Scientist: What is the target, and where does the binder sit?

Colleague: It is a bacterial MGMT family protein. An 82-residue minibinder lies against a largely nonpolar helical surface and a neighbouring loop. All structures and binding effects here are computed predictions, not experimental measurements.

Scientist: The target sequence is: MTRFHRAVYRLVRDIPRGQVVTYGQVAAILGWPRAARAVGQAMRHCPPDVPWHRVVNARGGISLRANVGSMLTQRLLLEQEGVRVRRGQISLDRHRWRGPRGSRRLDMKALARL

The starting binder is: MSEEEREDERRKKRVVKELRKRLKKRAKKHVEKGKITKEQAEAAVDDGTRQMSAIQDRSRDPKSLFRVGLRFIDNYVAHLNQ

This is the structural model for those sequences.
């Protein structure tokens, strides 16, 4: 498991229940703003305790693992947290987490470079 | 491996076994109603068991896991019929 993958998982574990981030947002927070695809790769094989269901695409679309089972699971987990899913998408205006603040954000960027 | 870790794994396996039994029962009802074939029911149960087992470690109690799993089966069937 790479340092980048560990940083991704650490950040995703911090996403509060009922909130989401985009792949691009994760990449940007970690100091790699053009690495959204690499975040997606890291999420495909994340540890089971990582709340991968809280990571969505740029339009709020769910489909983390590109299969029916994962899509249905993500929808169910989000709905259990009070996040309404309509036509495979959620409202980013209502549910987007702004990310860690202050020194915590700087700590996340440092973890990704190690 | 500690005895505590071995006991925890046995508990998780018993939960998954009970989960699969419940998913089969729910999928069978959909077959009996003509919503899906037996082959589709088997696929739904296999996929649902895999999906629910993967999220079990999030400290969910078994009752909640079973409830989510049954909803997974129902949604899987609905997806096949849209």
């Amino acid at each position: 498991m790479t340092r980048f993958h560990r940083a991704v998982y650490r950040l995703v574990r911090d996403i509060p229940r009922g909130q989401v981030v985009t792949y691009g947002q994760v990449a940007a927070i970690l100091g790699w703003p053009r690495a959204a695809r690499a975040v997606g790769q890291a999420m495909r094989h994340c540890p089971p305790d990582v709340p991968w269901h809280r990571v969505v695409n740029a339009r709020g679309g769910i489909s983390l693992r590109a299969n029916v089972g994962s899509m249905l699971t993500q929808r169910l987990l989000l709905e259990q947290e009070g996040v309404r899913v309509r036509r495979g998408q959620i409202s980013l205006d209502r549910h987007r987490w702004r990310g860690p603040r202050g020194s915590r954000r700087l700590d996340m960027k440092a973890l990704a470079r190690l | 491996m500690s005895e505590e870790e071995r006991e925890d794994e046995r508990r998780k396996k018993r939960v998954v076994k009970e989960l699969r039994k419940r998913l089969k029962k729910r999928a069978k009802k959909h077959v009996e109603k003509g919503k899906i074939t037996k082959e589709q029911a088997e696929a739904a149960v296999d996929d649902g068991t895999r999906q629910m087992s993967a999220i079990q470690d999030r400290s969910r109690d078994p009752k909640s896991l079973f409830r989510v799993g049954l909803r997974f089966i129902d949604n899987y069937v609905a997806h096949l019929n849209q």

How do they meet?

Colleague: On the binder's second helix, Q51 touches target G69 and hydrogen-bonds to T73, I55 meets target L77, and R58 hydrogen-bonds to target H53 and the V50 backbone. On its third helix, V68, R71, F72, Y76 and H79 together cover target V68, G69, L72 and L76, with R71 forming a salt bridge to target E79. Both chains have a V68; changes always refer to the binder.

Scientist: What does D47H do?

Colleague: Predicted binding is weaker. Binder D47, on the second helix, only grazes target G69. The histidine variant cannot be placed reliably, so crowding by the ring is just a possible explanation.

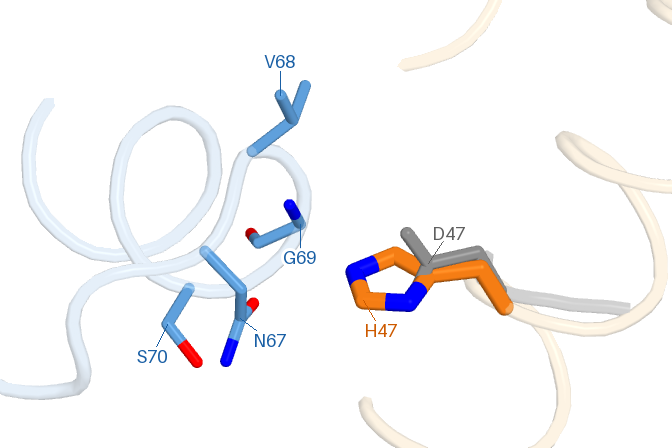
D47H is overlaid on the earlier pose near target N67, V68, G69 and S70, with the old side chain gray, the new one orange and target residues blue. Here and below, any dashes link polar atoms that lie close in one sampled model; a bond that most other predictions lack is treated as absent in the text.

Scientist: And D47Y?

Colleague: It also ranks worse than the start, again without a dependable pose. Both replacements remove a negative charge and add bulk near target G69, and either could be the cost. The start remains the running best.

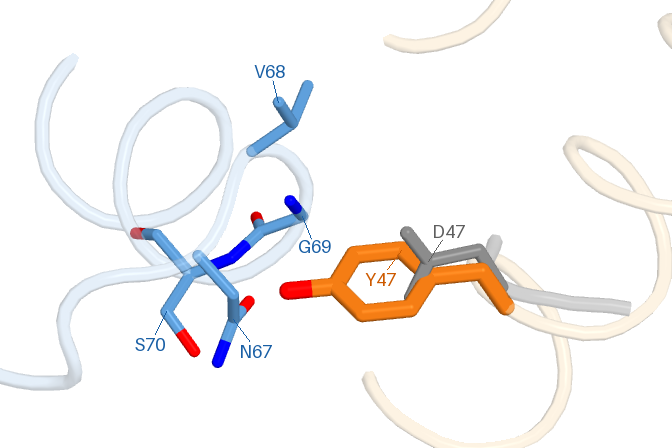
D47Y is overlaid on the earlier pose beside target N67, V68, G69 and S70.

Scientist: What about V68M on the binder's third helix?

Colleague: Computed binding goes up sharply. Valine touches target L76, whereas methionine also reaches L77 and Q80. Its longer, flexible, nonpolar side chain probably covers the leucine patch more fully. Elsewhere, binder I55 gains contact with target T73, and binder R58 loses its hydrogen bond to the target V50 backbone. This variant becomes the running best.

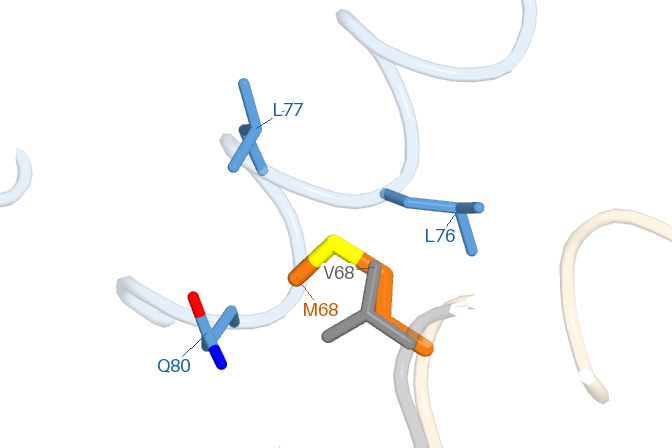
V68M is shown with target L76, L77 and Q80.

Scientist: How do M68Q and H79M fare together?

Colleague: They rank far worse than the running best. Binder M68 lies against target L76, L77 and Q80, and H79 against target V68, but the variant has no trustworthy placement. A polar amide may suit the leucines poorly, though neither change is tested alone.

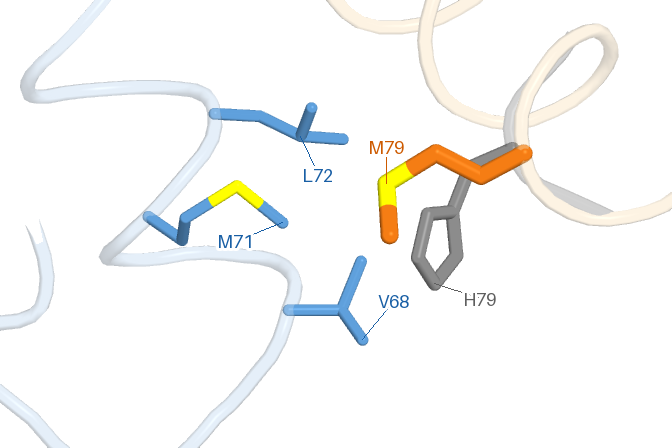
H79M is overlaid on the earlier pose near target V68, M71 and L72.

Scientist: What about M52Y with F72Q?

Colleague: That pair is predicted to be strongly deleterious. Binder M52 only brushes target T73, while F72 spans target G69, L72 and L76. Losing that aromatic cover is a plausible cause, but the new pose is uncertain and the tyrosine could contribute too.

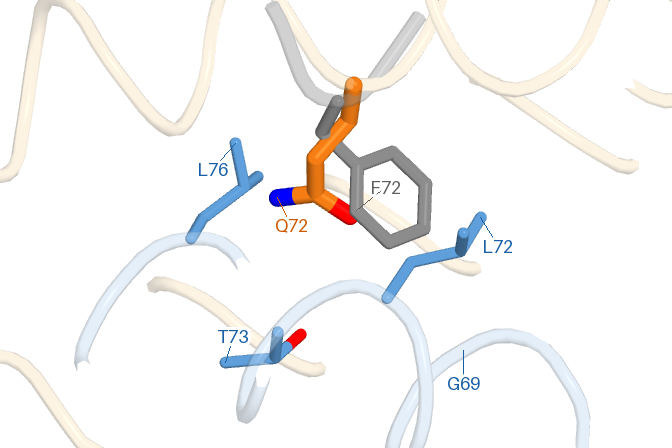
F72Q is overlaid on the earlier pose with target G69, L72, T73 and L76.

Scientist: What happens with R58L?

Colleague: Predicted binding is stronger. Arginine, on the second helix, hydrogen-bonds to target H53; leucine instead rests against target D49 and P51 in the loop, and L77. Nonpolar contact seems worth more here than a hydrogen bond for which water competes. R58L joins V68M in the running best.

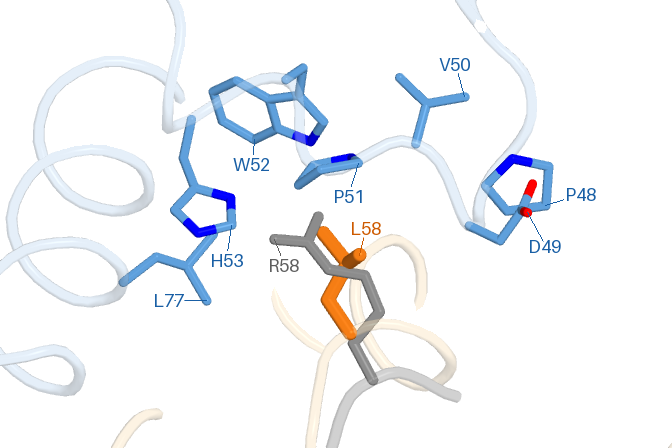
R58L is shown with target P48 through H53, and L77.

Scientist: And H79Y?

Colleague: It is predicted to be about neutral. Either ring, on the third helix, touches target V68, and tyrosine finds no further partner. Histidine stays.

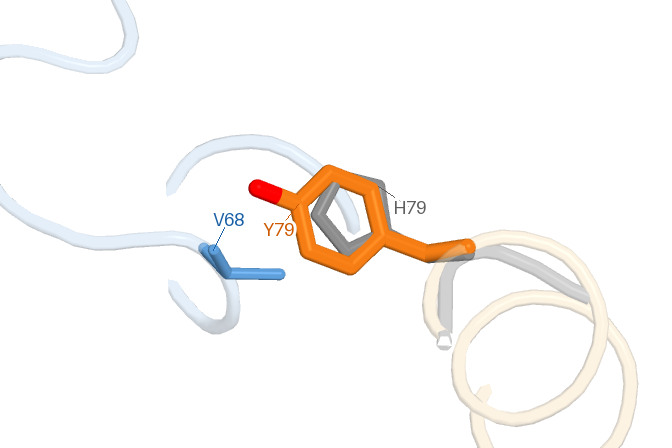
H79Y is shown beside target V68.

Scientist: How about S59I with S64I?

Colleague: Computed binding goes up. Binder S59, in a loop, has no lasting target contact, while I59 reaches target L77. On the third helix, S64 skims target Q80, and I64 settles against it. Binder D57 also gains contact with target D49, and binder R60 is no longer close to the like-charged target R17, although M68 loses touch with target Q80. The isoleucines plausibly extend the buried surface, but their contributions cannot be separated. Both enter the running best.

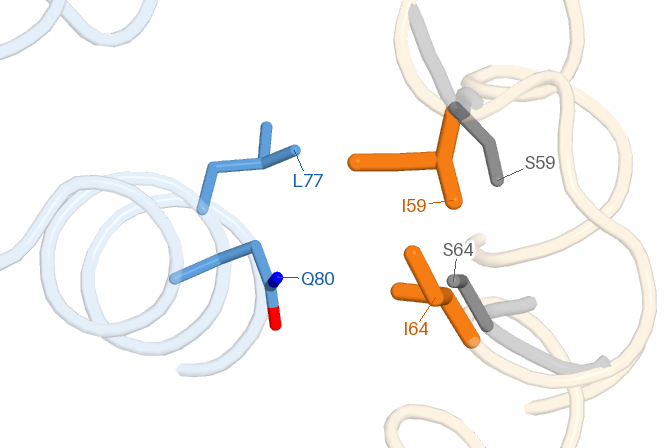
S59I and S64I are shown with target L77 and Q80.

Scientist: What do R67Y and H79W do?

Colleague: The variant ranks worse and is not kept. Binder position 67, on the third helix, makes no consistent target contact with either residue. Tryptophan touches target V68 as histidine does, and binder R71 gains a salt bridge to target E79. These contacts do not explain the decline.

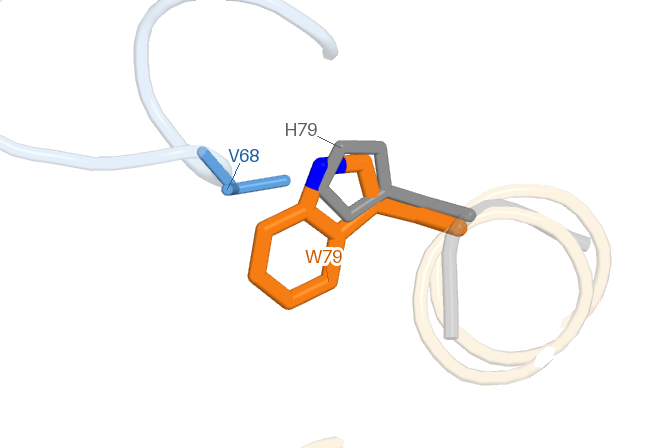
H79W is shown beside target V68.

Scientist: And A54G with N75L?

Colleague: Predicted binding is essentially unchanged. On the second helix, glycine gives up alanine's faint contact with target P48. On the third, N75 touches target L72, and leucine adds target R75 and L76. Binder R71 gains the salt bridge to target E79 but also approaches the positive target R75. Gains and losses may cancel, and neither change is carried forward.

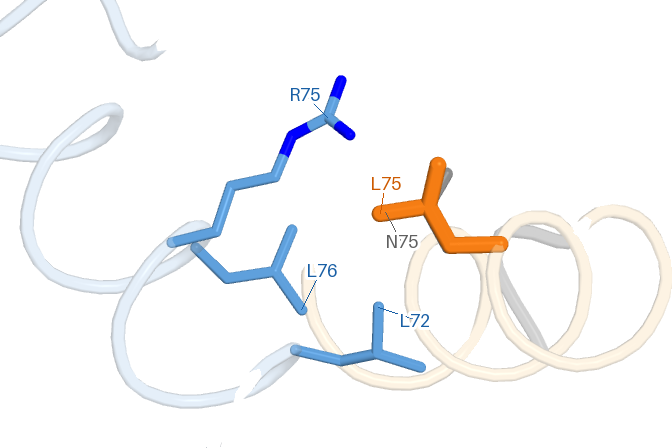
N75L is shown with target L72, R75 and L76.

Scientist: What if A54G comes with T49V?

Colleague: That ranks about level with the running best. Binder position 49, on the second helix, has no stable target contact as threonine or valine, and neither does G54. The salt bridge from binder R71 to target E79 appears again without evident benefit.

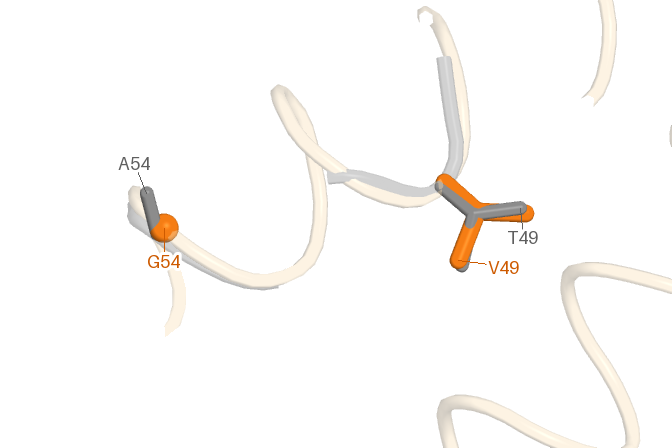
A54G and T49V are shown with no target residue close enough to draw.

Scientist: And A54G alone?

Colleague: Computed binding holds steady. Alanine's glancing contact with target P48 seems dispensable, but removing it brings no advantage, so alanine stays.

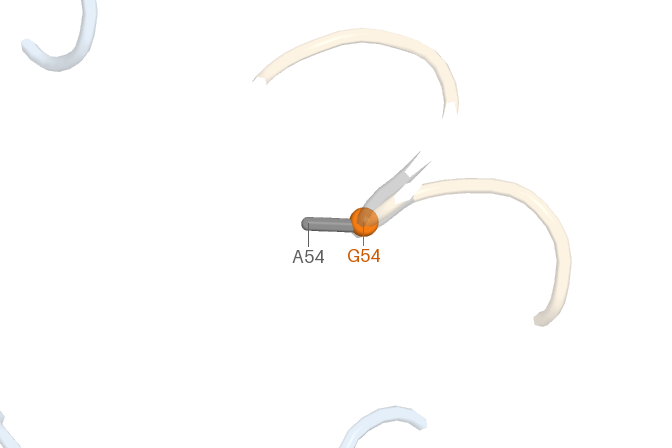
A54G is shown with no target residue within drawing range.

Scientist: How do I55T and N75S compare?

Colleague: Together they are predicted to be roughly neutral. Binder I55 touches target T73 and L77; threonine keeps only L77, while binder M52 picks up T73. Serine preserves the contact with target L72 and adds a hydrogen bond to target R75. The new contacts may compensate for the smaller side chains. The running best stands.

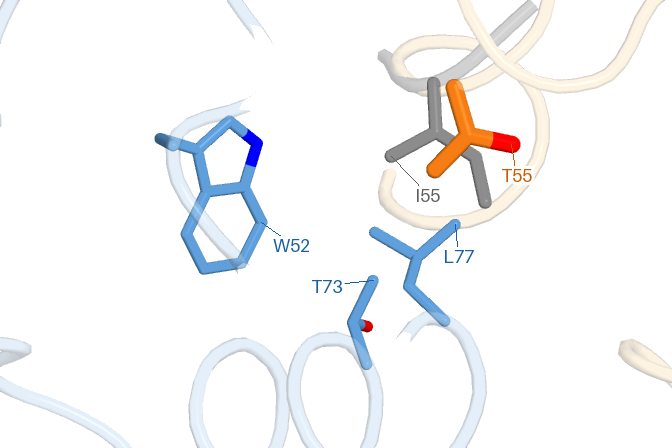
I55T is shown with target W52, T73 and L77.

Scientist: What about T49S?

Colleague: It ranks about the same and is not kept. Neither threonine nor serine engages the target consistently, which fits the tolerance for valine here.

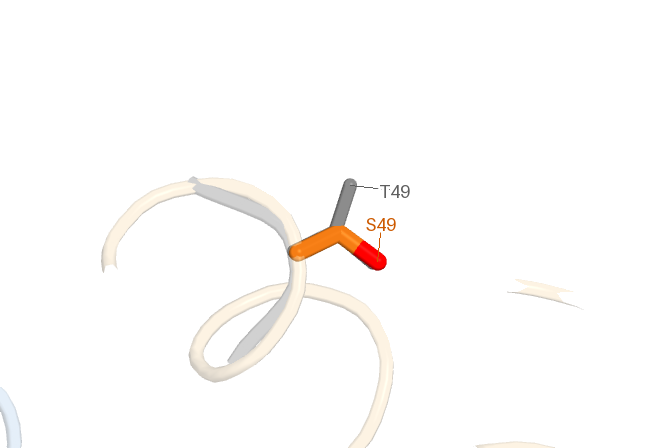
T49S is shown with no target residue near enough to include.

Scientist: And D57E?

Colleague: Predicted binding hardly moves. Aspartate, on the second helix, touches target P48 and D49; the longer glutamate keeps the charge and touches only P48. That suggests this position's contact with D49 matters little. Aspartate stays.

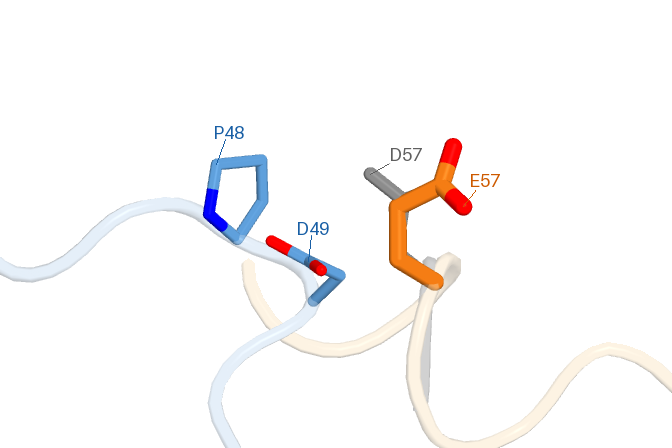
D57E is shown with target P48 and D49.

Scientist: What does Y76F do?

Colleague: Computed binding stays level, and the running best is unchanged. Both rings lie against target L72 from the third helix, so the tyrosine hydroxyl appears unnecessary for that contact.

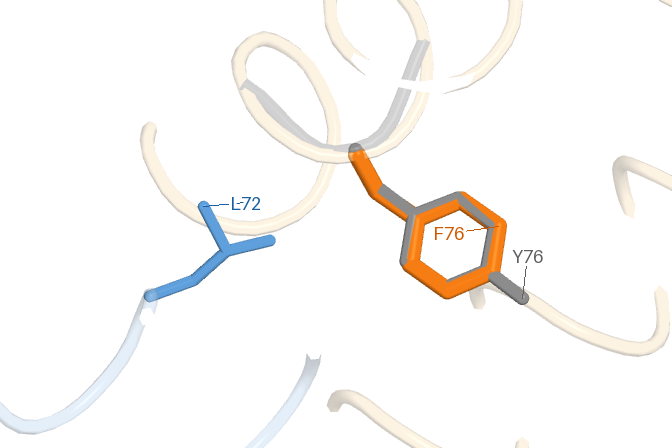
Y76F is shown beside target L72.

Scientist: Which design ranks best overall?

Colleague: The one carrying R58L, S59I, S64I and V68M. It ranks far better than the start, and its interface is predicted with confidence.

Its sequence is: MSEEEREDERRKKRVVKELRKRLKKRAKKHVEKGKITKEQAEAAVDDGTRQMSAIQDLIRDPKILFRMGLRFIDNYVAHLNQ

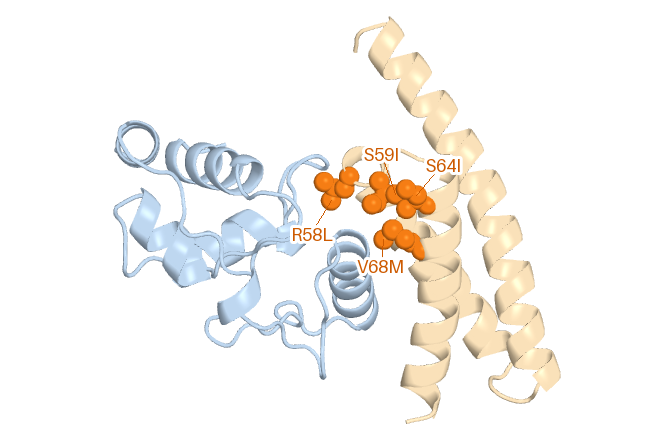
The whole final complex is shown with the target pale blue, the binder pale orange and side chains that differ from the start as orange spheres.

Scientist: So what does this target want from a binder?

Colleague: The predictions favor nonpolar cover over target L72, L76 and L77, extending toward Q80 and the loop around P51. The clearest evidence is for a long, flexible methionine at binder position 68 and leucine at 58, each beneficial as a single change. Isoleucines at 59 and 64 are favored as a pair. Binder F72 supplies a central aromatic ring, Q51 hydrogen-bonds to target T73, and I55 and R71 flank the leucines, though their individual importance is not isolated.

Binder position 76 accepts tyrosine or phenylalanine, and 79 histidine or tyrosine. The variants at 49, 54, 55, 57 and 75 make little difference, even when they add contacts. The predictions argue against histidine or tyrosine at 47, and against R67Y combined with H79W. Most of all, they disfavor the paired changes that put glutamine at 68 or 72, which suggests keeping those positions hydrophobic.